Engineer: How does a small protein hold on to a surface where greasy helical patches, a loop rich in methionine and proline, and an exposed strand lie among charged side chains? That is the problem posed by this CRISPR-associated protein from Thermococci.

The target sequence is: MRAYITMLGRSTWALVNTYYAVVMNGYRPDKIYIFLENTHEGKLPQTVEALKIISEAYGFSPKIYWEIIEEDNFLEADEKIGTLLKTLKENKYEIAMDITSGKKALVVGAAIHALPLEIEHLFYLSLQDIEHSNRPYMMIPLHVQRLKDFMEGRRWRKL

The starting minibinder, 64 residues long, is: MSNEKLIYLPQPPFFDYDYKKDPKVRKLFEKLMNNPADLTEEEKKKIQELVEKGQKIFEEWLKQ

Modelled complex:
């Protein structure tokens, strides 16, 4: 079973484009978990619908869940994200986390929980040119965007 | 010598710049991004067709 954890921030484009890149590269989750502060709740319906349409176009249908966190309530975010990750690992889920979108404090807190659990993927979609920030992934030139997986070379890291 | 790998996944080629410049295709994916609730069933079927074609091109490129 595969789980995909992402954060919704100001831009639905960052979240949706990263998801498309992740699915195209072969990670097709059974469950999606969206964390967001309440200030971004209004963007949740369109985000969920876009993820559904992309997934169905690839022939799969994930269950999509979300947790709405009060703005700047880092204790609540920490508890909910940490509990989710622990539950998923106990149930032997392959876990991917997207850190492209979302408030930096939320993203950092999530990553701090995820790394000790040795999750399978930590995805980031790099965009080198802000001119393309409002374009679909498949219409952005390859030289200005790159999907990163911080876990891909982890066992080979030498300093 | 240290064998440090970059943490990037293989970057897919741009499948077909001329195909991706099609205004109808661009508008369709922009609608998916901005107003997905406004997509008709016909538009969703077109998205599925485009995604399937794109994925086949990407997978064929990976074999080269």
């Amino acid at each position: 079973m595969r789980a995909y954890i992402t954060m919704l921030g100001r831009s639905t484009w960052a979240l949706v484009n990263t998801y498309y890149a992740v699915v195209m590269n072969g990670y097709r989750p059974d469950k999606i978990y969206i964390f967001l502060e309440n200030t971004h709740e209004g963007k949740l319906p369109q985000t969920v619908e876009a993820l559904k349409i992309i997934s169905e176009a690839y022939g799969f249908s994930p269950k999509i869940y979300w947790e709405i966190i009060e703005e700047d309530n880092f204790l609540e975010a920490d508890e909910k994200i940490g509990t989710l990750l622990k539950t998923l690992k106990e149930n032997k889920y392959e876990i991917a986390m997207d850190i492209t979108s979302g408030k930096k404090a939320l993203v950092v807190g999530a990553a701090i929980h995820a790394l000790p659990l040795e999750i399978e993927h930590l995805f980031y979609l790099s965009l080198q040119d802000i001119e393309h920030s409002n374009r679909p992934y498949m219409m952005i030139p390859l030289h200005v965007q790159r999907l990163k997986d911080f876990m891909e070379g982890r066992r080979w890291r030498k300093l | 010598m240290s064998n440090e790998k970059l943490i990037y996944l293989p970057q897919p080629p741009f499948f077909d710049y001329d195909y991706k410049k099609d205004p109808k295709v661009r508008k369709l994916f922009e609608k998916l991004m901005n107003n997905p609730a406004d997509l008709t069933e016909e538009e969703k079927k077109k998205i599925q067709e485009l995604v399937e074609k794109g994925q086949k091109i990407f997978e064929e490129w990976l074999k080269q």

Analyst: It has to cover nonpolar surface while leaving polar groups with partners or water. Nothing here is measured: the structures and the scored outcomes are all computed predictions. Each trial is compared with the parent, the best design up to that point.

Engineer: What does Pro36Ser do, in the loop between the binder's helices?

Analyst: The modelled interaction gets weaker. Pro36 rests against the target's Gln46, Glu49 and Ala50, while the serine variant cannot be placed reliably. Serine probably gives up both the ring's nonpolar surface and its restraint on the backbone.

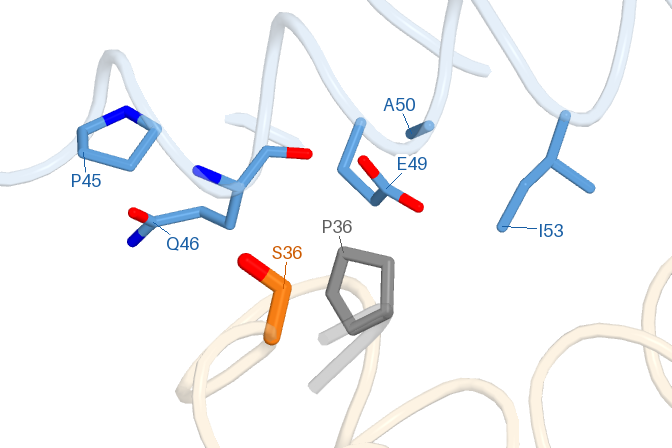
Pro36Ser, with the old side chain gray, the new one orange, and target residues including Gln46, Glu49 and Ala50 blue. Here and below, any dashes link polar atoms that lie close in one sampled model; the description keeps to bonds found in a majority of the models.

Engineer: And Leu39Tyr, in the same loop?

Analyst: Computed binding goes down sharply. Leu39 only grazes the target's Ile53, and the variant has no dependable pose. An aromatic ring may crowd the loop, but so slight a contact does not explain so large a loss.

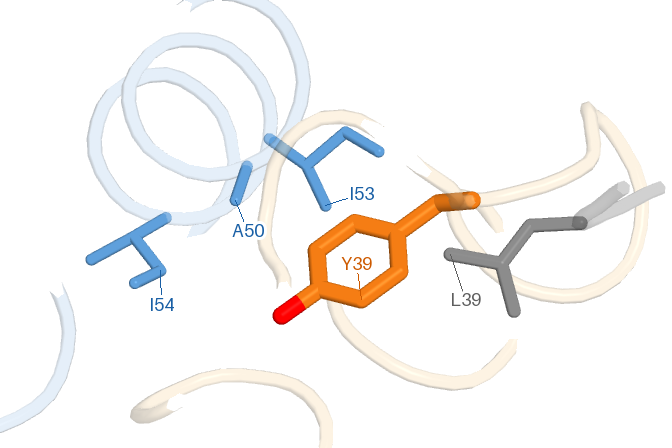
Leu39Tyr overlaid on the parent's pose, near target Ala50, Ile53 and Ile54.

Engineer: How does Pro36Gln fare?

Analyst: It is far inferior by the score. Proline's fit against target Gln46, Glu49 and Ala50 gives way to an uncertain arrangement. Glutamine reaches farther than serine, but reach and hydrogen-bonding ability seem no substitute for the ring.

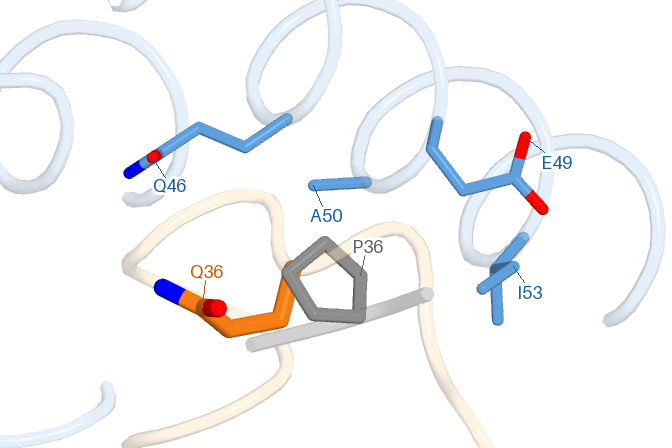
Pro36Gln laid onto the parent's pose, beside target Gln46, Glu49 and Ala50.

Engineer: What about Gln11Tyr+Gln55Met?

Analyst: That makes a much poorer predicted binder. Gln11, in the binder's long opening loop, touches target Leu142 and hydrogen-bonds to the backbone of Gln145. Gln55, in the binder's second helix, lies against target Met24 and Tyr58, bonding to the former's backbone and to the latter. Neither replacement keeps the amide, but with paired edits and no trustworthy pose, the blame cannot be divided.

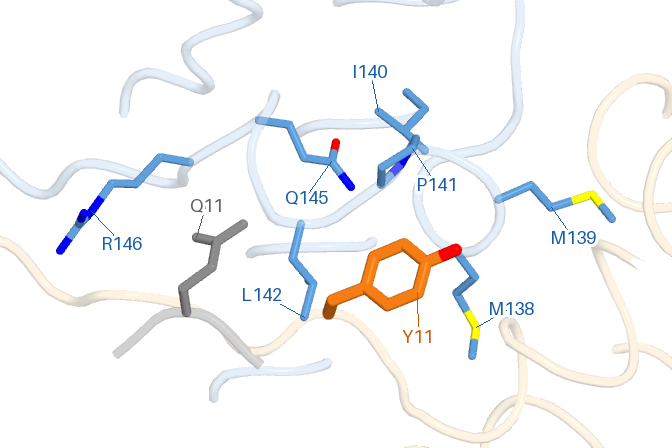
Gln11Tyr superimposed on the parent's pose, with target Ile140, Leu142 and Gln145.

Engineer: What happens with Met33Ala, in the first helix?

Analyst: Computed binding goes down. Met33 leans on the target's Trp13 and Val16, and the variant's placement is unclear. Alanine's methyl group is probably too small to cover that hydrophobic patch.

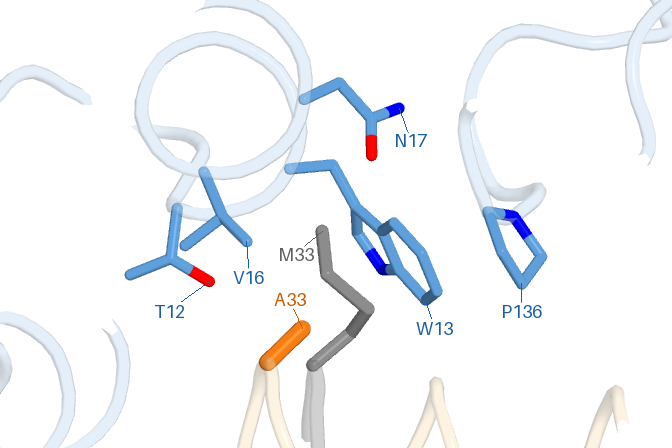
Met33Ala beside target Trp13, Val16 and Pro136.

Engineer: And Met33Phe+Glu52Phe?

Analyst: The pair is inferior by the score. It replaces the methionine on target Trp13 and Val16, along with a second-helix glutamate that just brushes target Ala57. No reliable pose emerges. A rigid ring may fit poorly at position 33, though either edit could be responsible.

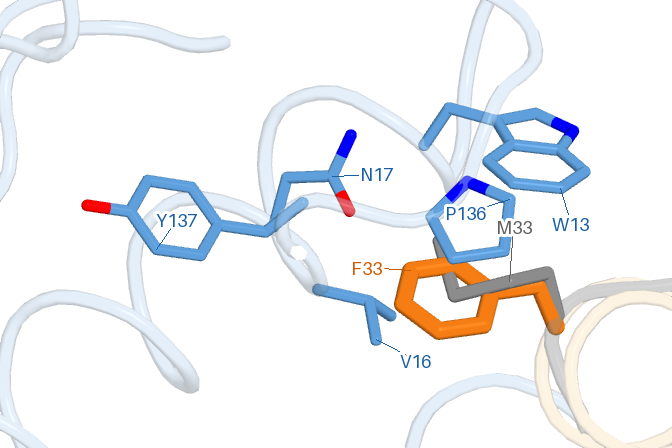
Met33Phe near target Trp13, Val16, Pro136 and Tyr137.

Engineer: What does Gln55Tyr do alone?

Analyst: The modelled interaction gets much weaker. The parent's hydrogen bonds to target Tyr58 and the Met24 backbone have no clear counterpart, since the variant's position is uncertain. Glutamine's amide can donate and accept at once, and the bulkier tyrosine presumably cannot match its geometry.

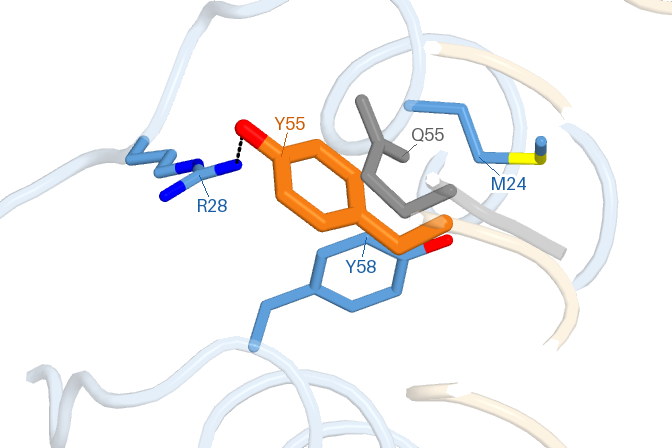
Gln55Tyr with target Met24, Arg28 and Tyr58.

Engineer: How about Phe15Glu, in the opening loop?

Analyst: Computed binding goes up, and this becomes the parent. Phe15 lies on target Met24 and Met138, whereas Glu15 sits against Pro141 and Leu142 and hydrogen-bonds to the Leu142 backbone. The binder's Phe14 takes over the methionines. The loop apparently shifts to gain a polar anchor while keeping the greasy patch covered.

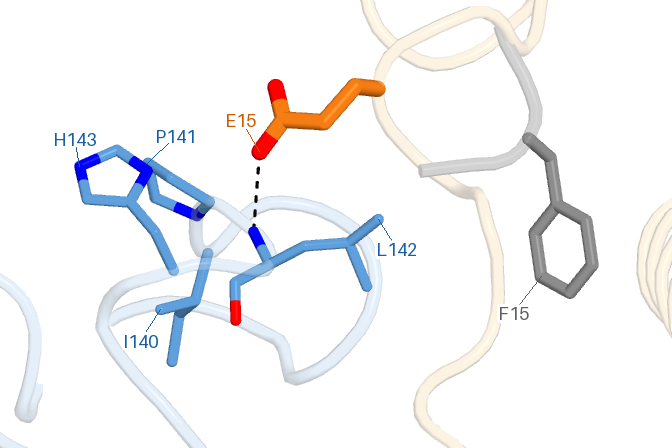
Phe15Glu near target Pro141 and Leu142, with the old binder laid onto the new pose.

Engineer: What comes of Lys44Glu+Val51Ala, both in the second helix?

Analyst: A far poorer predicted binder results, with no settled pose. In this parent Lys44 touches target Ile53, and Val51 nestles among target Tyr20, Ala57 and Tyr58. Alanine could leave a gap, and glutamate could repel the target's nearby Glu49. The trial does not separate these possibilities.

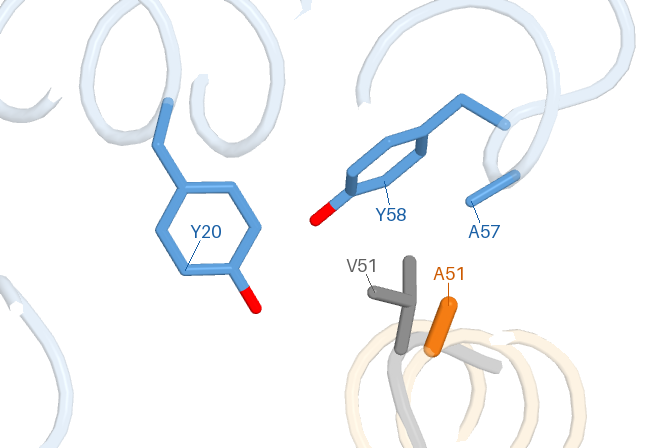
Val51Ala overlaid on the parent's pose, among target Tyr20, Ala57 and Tyr58.

Engineer: And Pro36Val?

Analyst: Computed binding falls steeply. Proline's seat on the target helix around Glu49 has no dependable replacement. Valine is nonpolar and similar in size, which suggests that proline's shape or backbone restraint matters beyond its hydrophobicity.

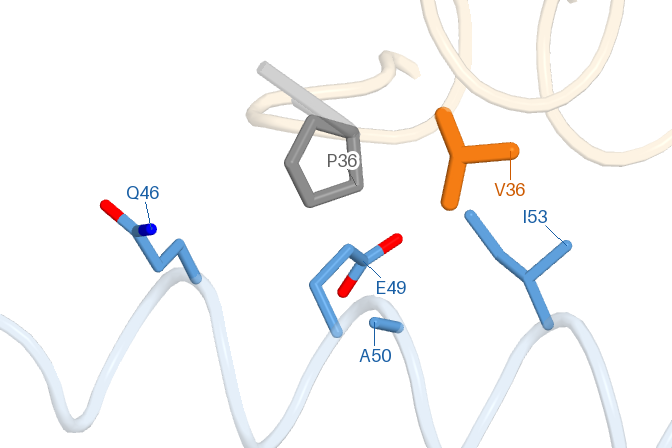
Pro36Val laid onto the parent's pose, by target Gln46, Glu49 and Ala50.

Engineer: How does Asn34Trp+Pro36Ile compare?

Analyst: It is greatly inferior by the score. Asn34, at the end of the binder's first helix, touches target Trp13, and neither new side chain can be located with confidence. Losing Pro36 may be enough to explain this, so the tryptophan's own effect is unknown.

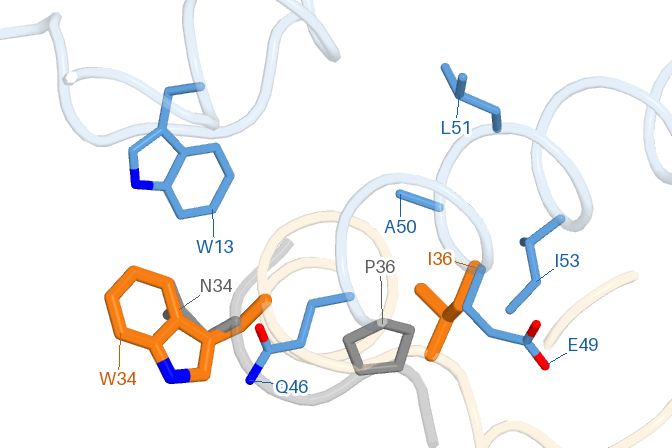
Asn34Trp+Pro36Ile with target Trp13, Gln46, Glu49 and Ala50.

Engineer: What about Gln55Phe?

Analyst: The modelled interaction becomes far weaker, and the pose is unresolved. Phenylalanine's side chain cannot make glutamine's hydrogen bonds to target Met24 and Tyr58. Together with the tyrosine result, this suggests that the spot favors a slim polar group over a ring.

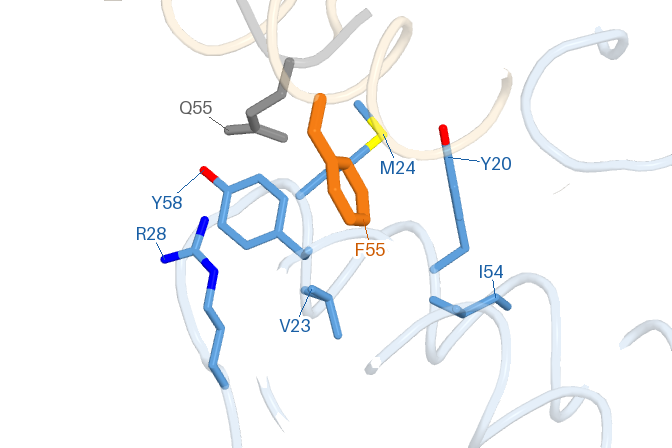
Gln55Phe near target Tyr20, Met24 and Tyr58.

Engineer: What does Phe14Asp+Lys20Tyr do in the opening loop?

Analyst: It gives a poorer predicted binder. Phe14 covers target Met24, Tyr137 and Met138, while Asp14 moves to Pro141 and Leu142, hydrogen-bonding to the Leu142 backbone and His143. Binder position 20 trades target Met139 for Met138, and the binder's Pro12 and Tyr19 lose their hold on Met24 and Met138, respectively.

There are gains too: binder Leu6 meets target Phe150, and binder Gln11 bonds to target Tyr137. The lost hydrophobic cover plausibly outweighs them, though neither edit is isolated.

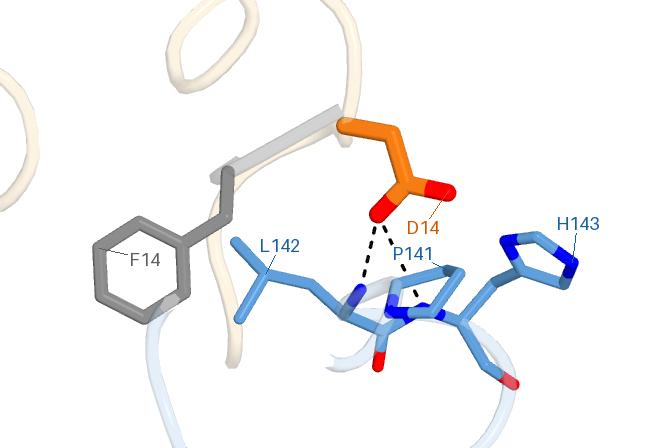
Phe14Asp by target Pro141, Leu142 and His143, with the old binder overlaid on the new pose.

Engineer: And Ile7Gly+Met33Val?

Analyst: The modelled interaction gets stronger, so both edits are carried forward. Gly7 keeps isoleucine's backbone pairing with target Asp149, which needs no side chain. Val33 retains target Trp13 and Val16, exchanges Pro136 for Thr12, and makes a backbone hydrogen bond to Gln46.

Elsewhere, binder Leu6 gains a backbone hydrogen bond to target Lys148, and binder Val25 and Arg26 settle against target Met139 and Arg135, respectively, although Pro36 leaves target Ala50. Compact valine may seat the helix better, or glycine may relax the loop, but neither can take the credit alone.

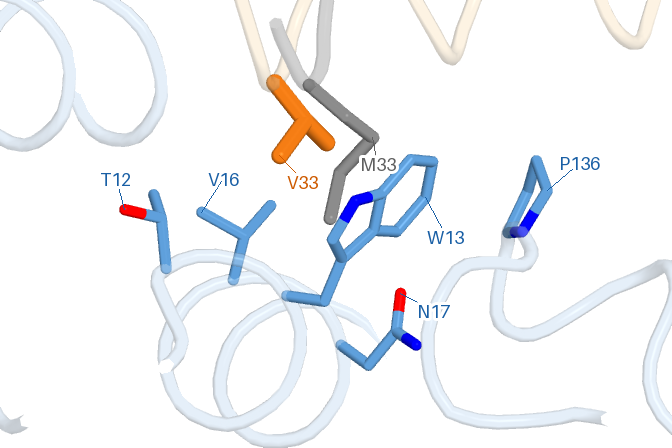
Met33Val beside target Thr12, Trp13 and Val16.

Engineer: How does Leu39Gln turn out?

Analyst: Computed binding drops a long way, leaving no reliable pose. Leu39's glancing contact with target Ile53 again fails to explain it. Since both tyrosine and glutamine do badly, leucine may be supporting the binder's own fold.

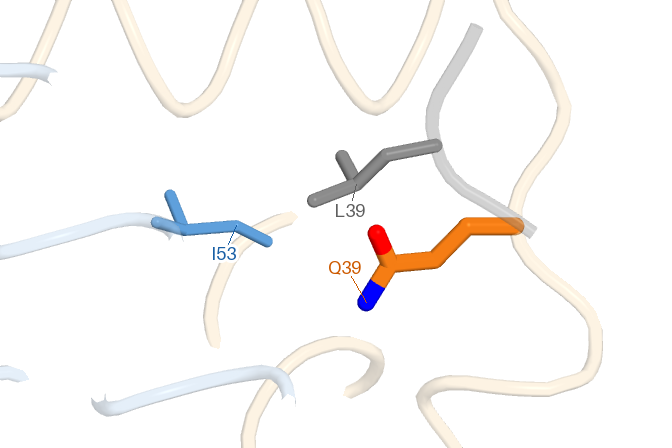
Leu39Gln next to target Ile53.

Engineer: What about Leu32Asp, in the first helix?

Analyst: By the score, it is far inferior. Leu32 fits against the target's Ala50, Ile53 and Ile54, and the variant cannot be positioned with any certainty. Aspartate there would probably have to shed water with nothing to compensate its charge.

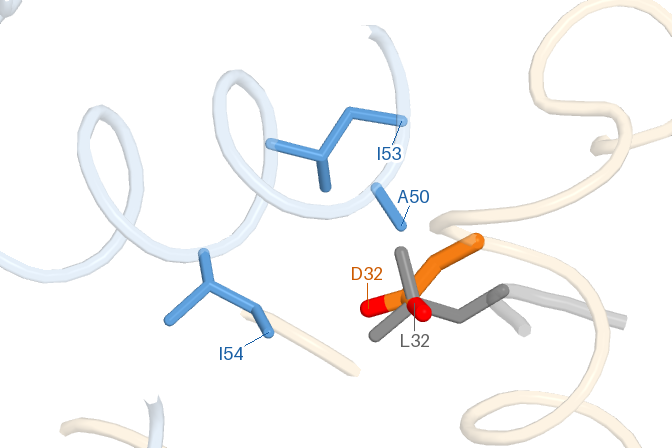
Leu32Asp superimposed on the parent's pose, against target Ala50, Ile53 and Ile54.

Engineer: And Phe58Asn, in the second helix?

Analyst: The modelled interaction weakens. Phe58 covers target Met24 and Asn25, while Asn58 hardly reaches Met24. Binder Gln55 also loses its hydrogen bonds to target Met24 and Tyr58, and binder Arg26 comes away from target Arg135. The ring seems to help hold other contacts in place as well as making its own.

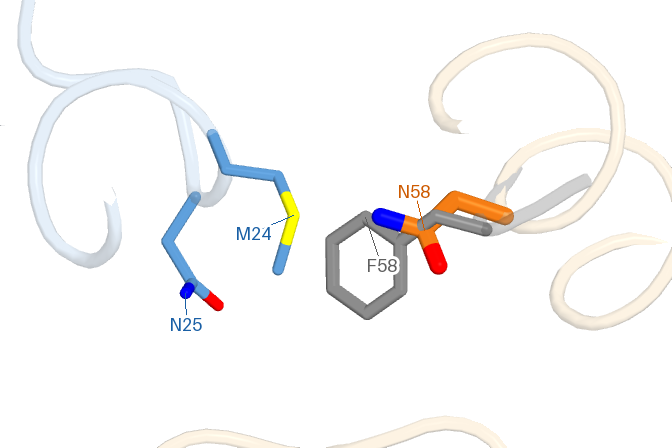
Phe58Asn with target Met24 and Asn25.

Engineer: What happens with Lys20Leu?

Analyst: It is a better predicted binder, and the edit is kept. In this parent Lys20 has no consistent partner, whereas Leu20 rests on target Met138. Binder Gln11 also gains hydrogen bonds to target Gln145 and the Ile140 backbone. Leucine suits methionine's nonpolar surface and may steady the surrounding loop.

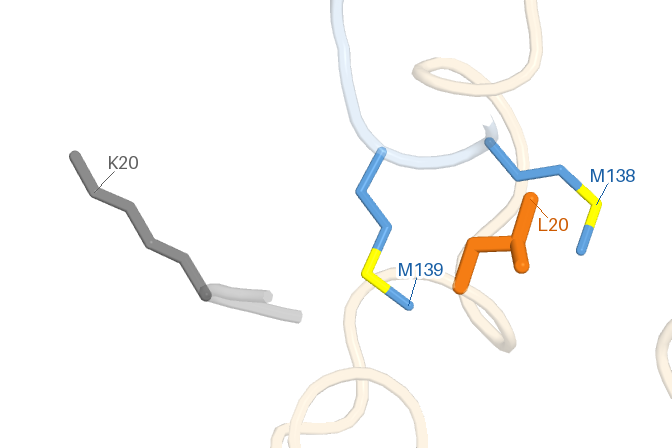
Lys20Leu near target Met138 and Met139, with the old binder laid onto the new pose.

Engineer: Which design is best overall?

Analyst: The one carrying Ile7Gly+Phe15Glu+Lys20Leu+Met33Val. It is far superior to the start by the score, and its interface is predicted with confidence.

Its sequence is: MSNEKLGYLPQPPFEDYDYLKDPKVRKLFEKLVNNPADLTEEEKKKIQELVEKGQKIFEEWLKQ

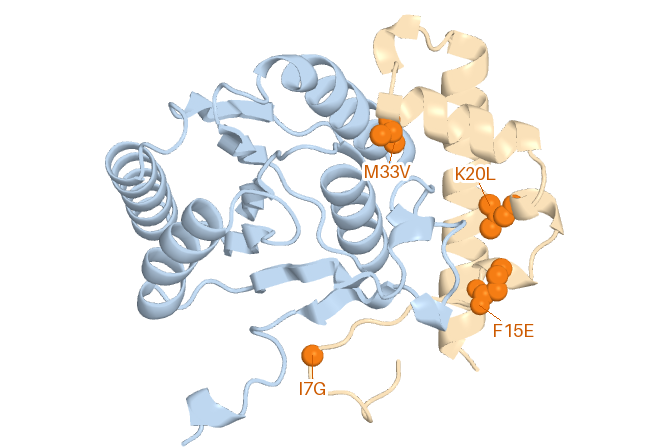
The whole final complex, with the target pale blue, the binder pale orange, and side chains that differ from the start as orange spheres.

Engineer: So what does this target want from a binder?

Analyst: The predictions favor fitted hydrophobic cover with well-placed hydrogen bonds. In the binder's opening loop, Gly7 and Leu9 pair through their backbones with the target strand at Asp149 and Leu147. An aromatic Phe14 and an aliphatic Leu20 cover the region around target Met138, while Gln11 and Glu15 supply polar anchors to the same target loop.

Along the binder's helices, they favor Leu32 against target Ile53 and Ile54, a compact Val33 by target Trp13, and the Phe58 ring over target Met24, with the Gln55 amide bonding to that methionine's backbone and to target Tyr58. Binder Val51 sits by target Tyr20 and Tyr58, though the evidence for both valines comes from paired edits. Between the helices, Pro36 and Leu39 outperform every replacement tried.

The changes to avoid, on these predictions, are a charge at position 32, a ring at 55, shrinking 33 to alanine or 58 to asparagine, and disturbing that proline or leucine in the connecting loop. New polar contacts look most useful when the target's methionines stay covered.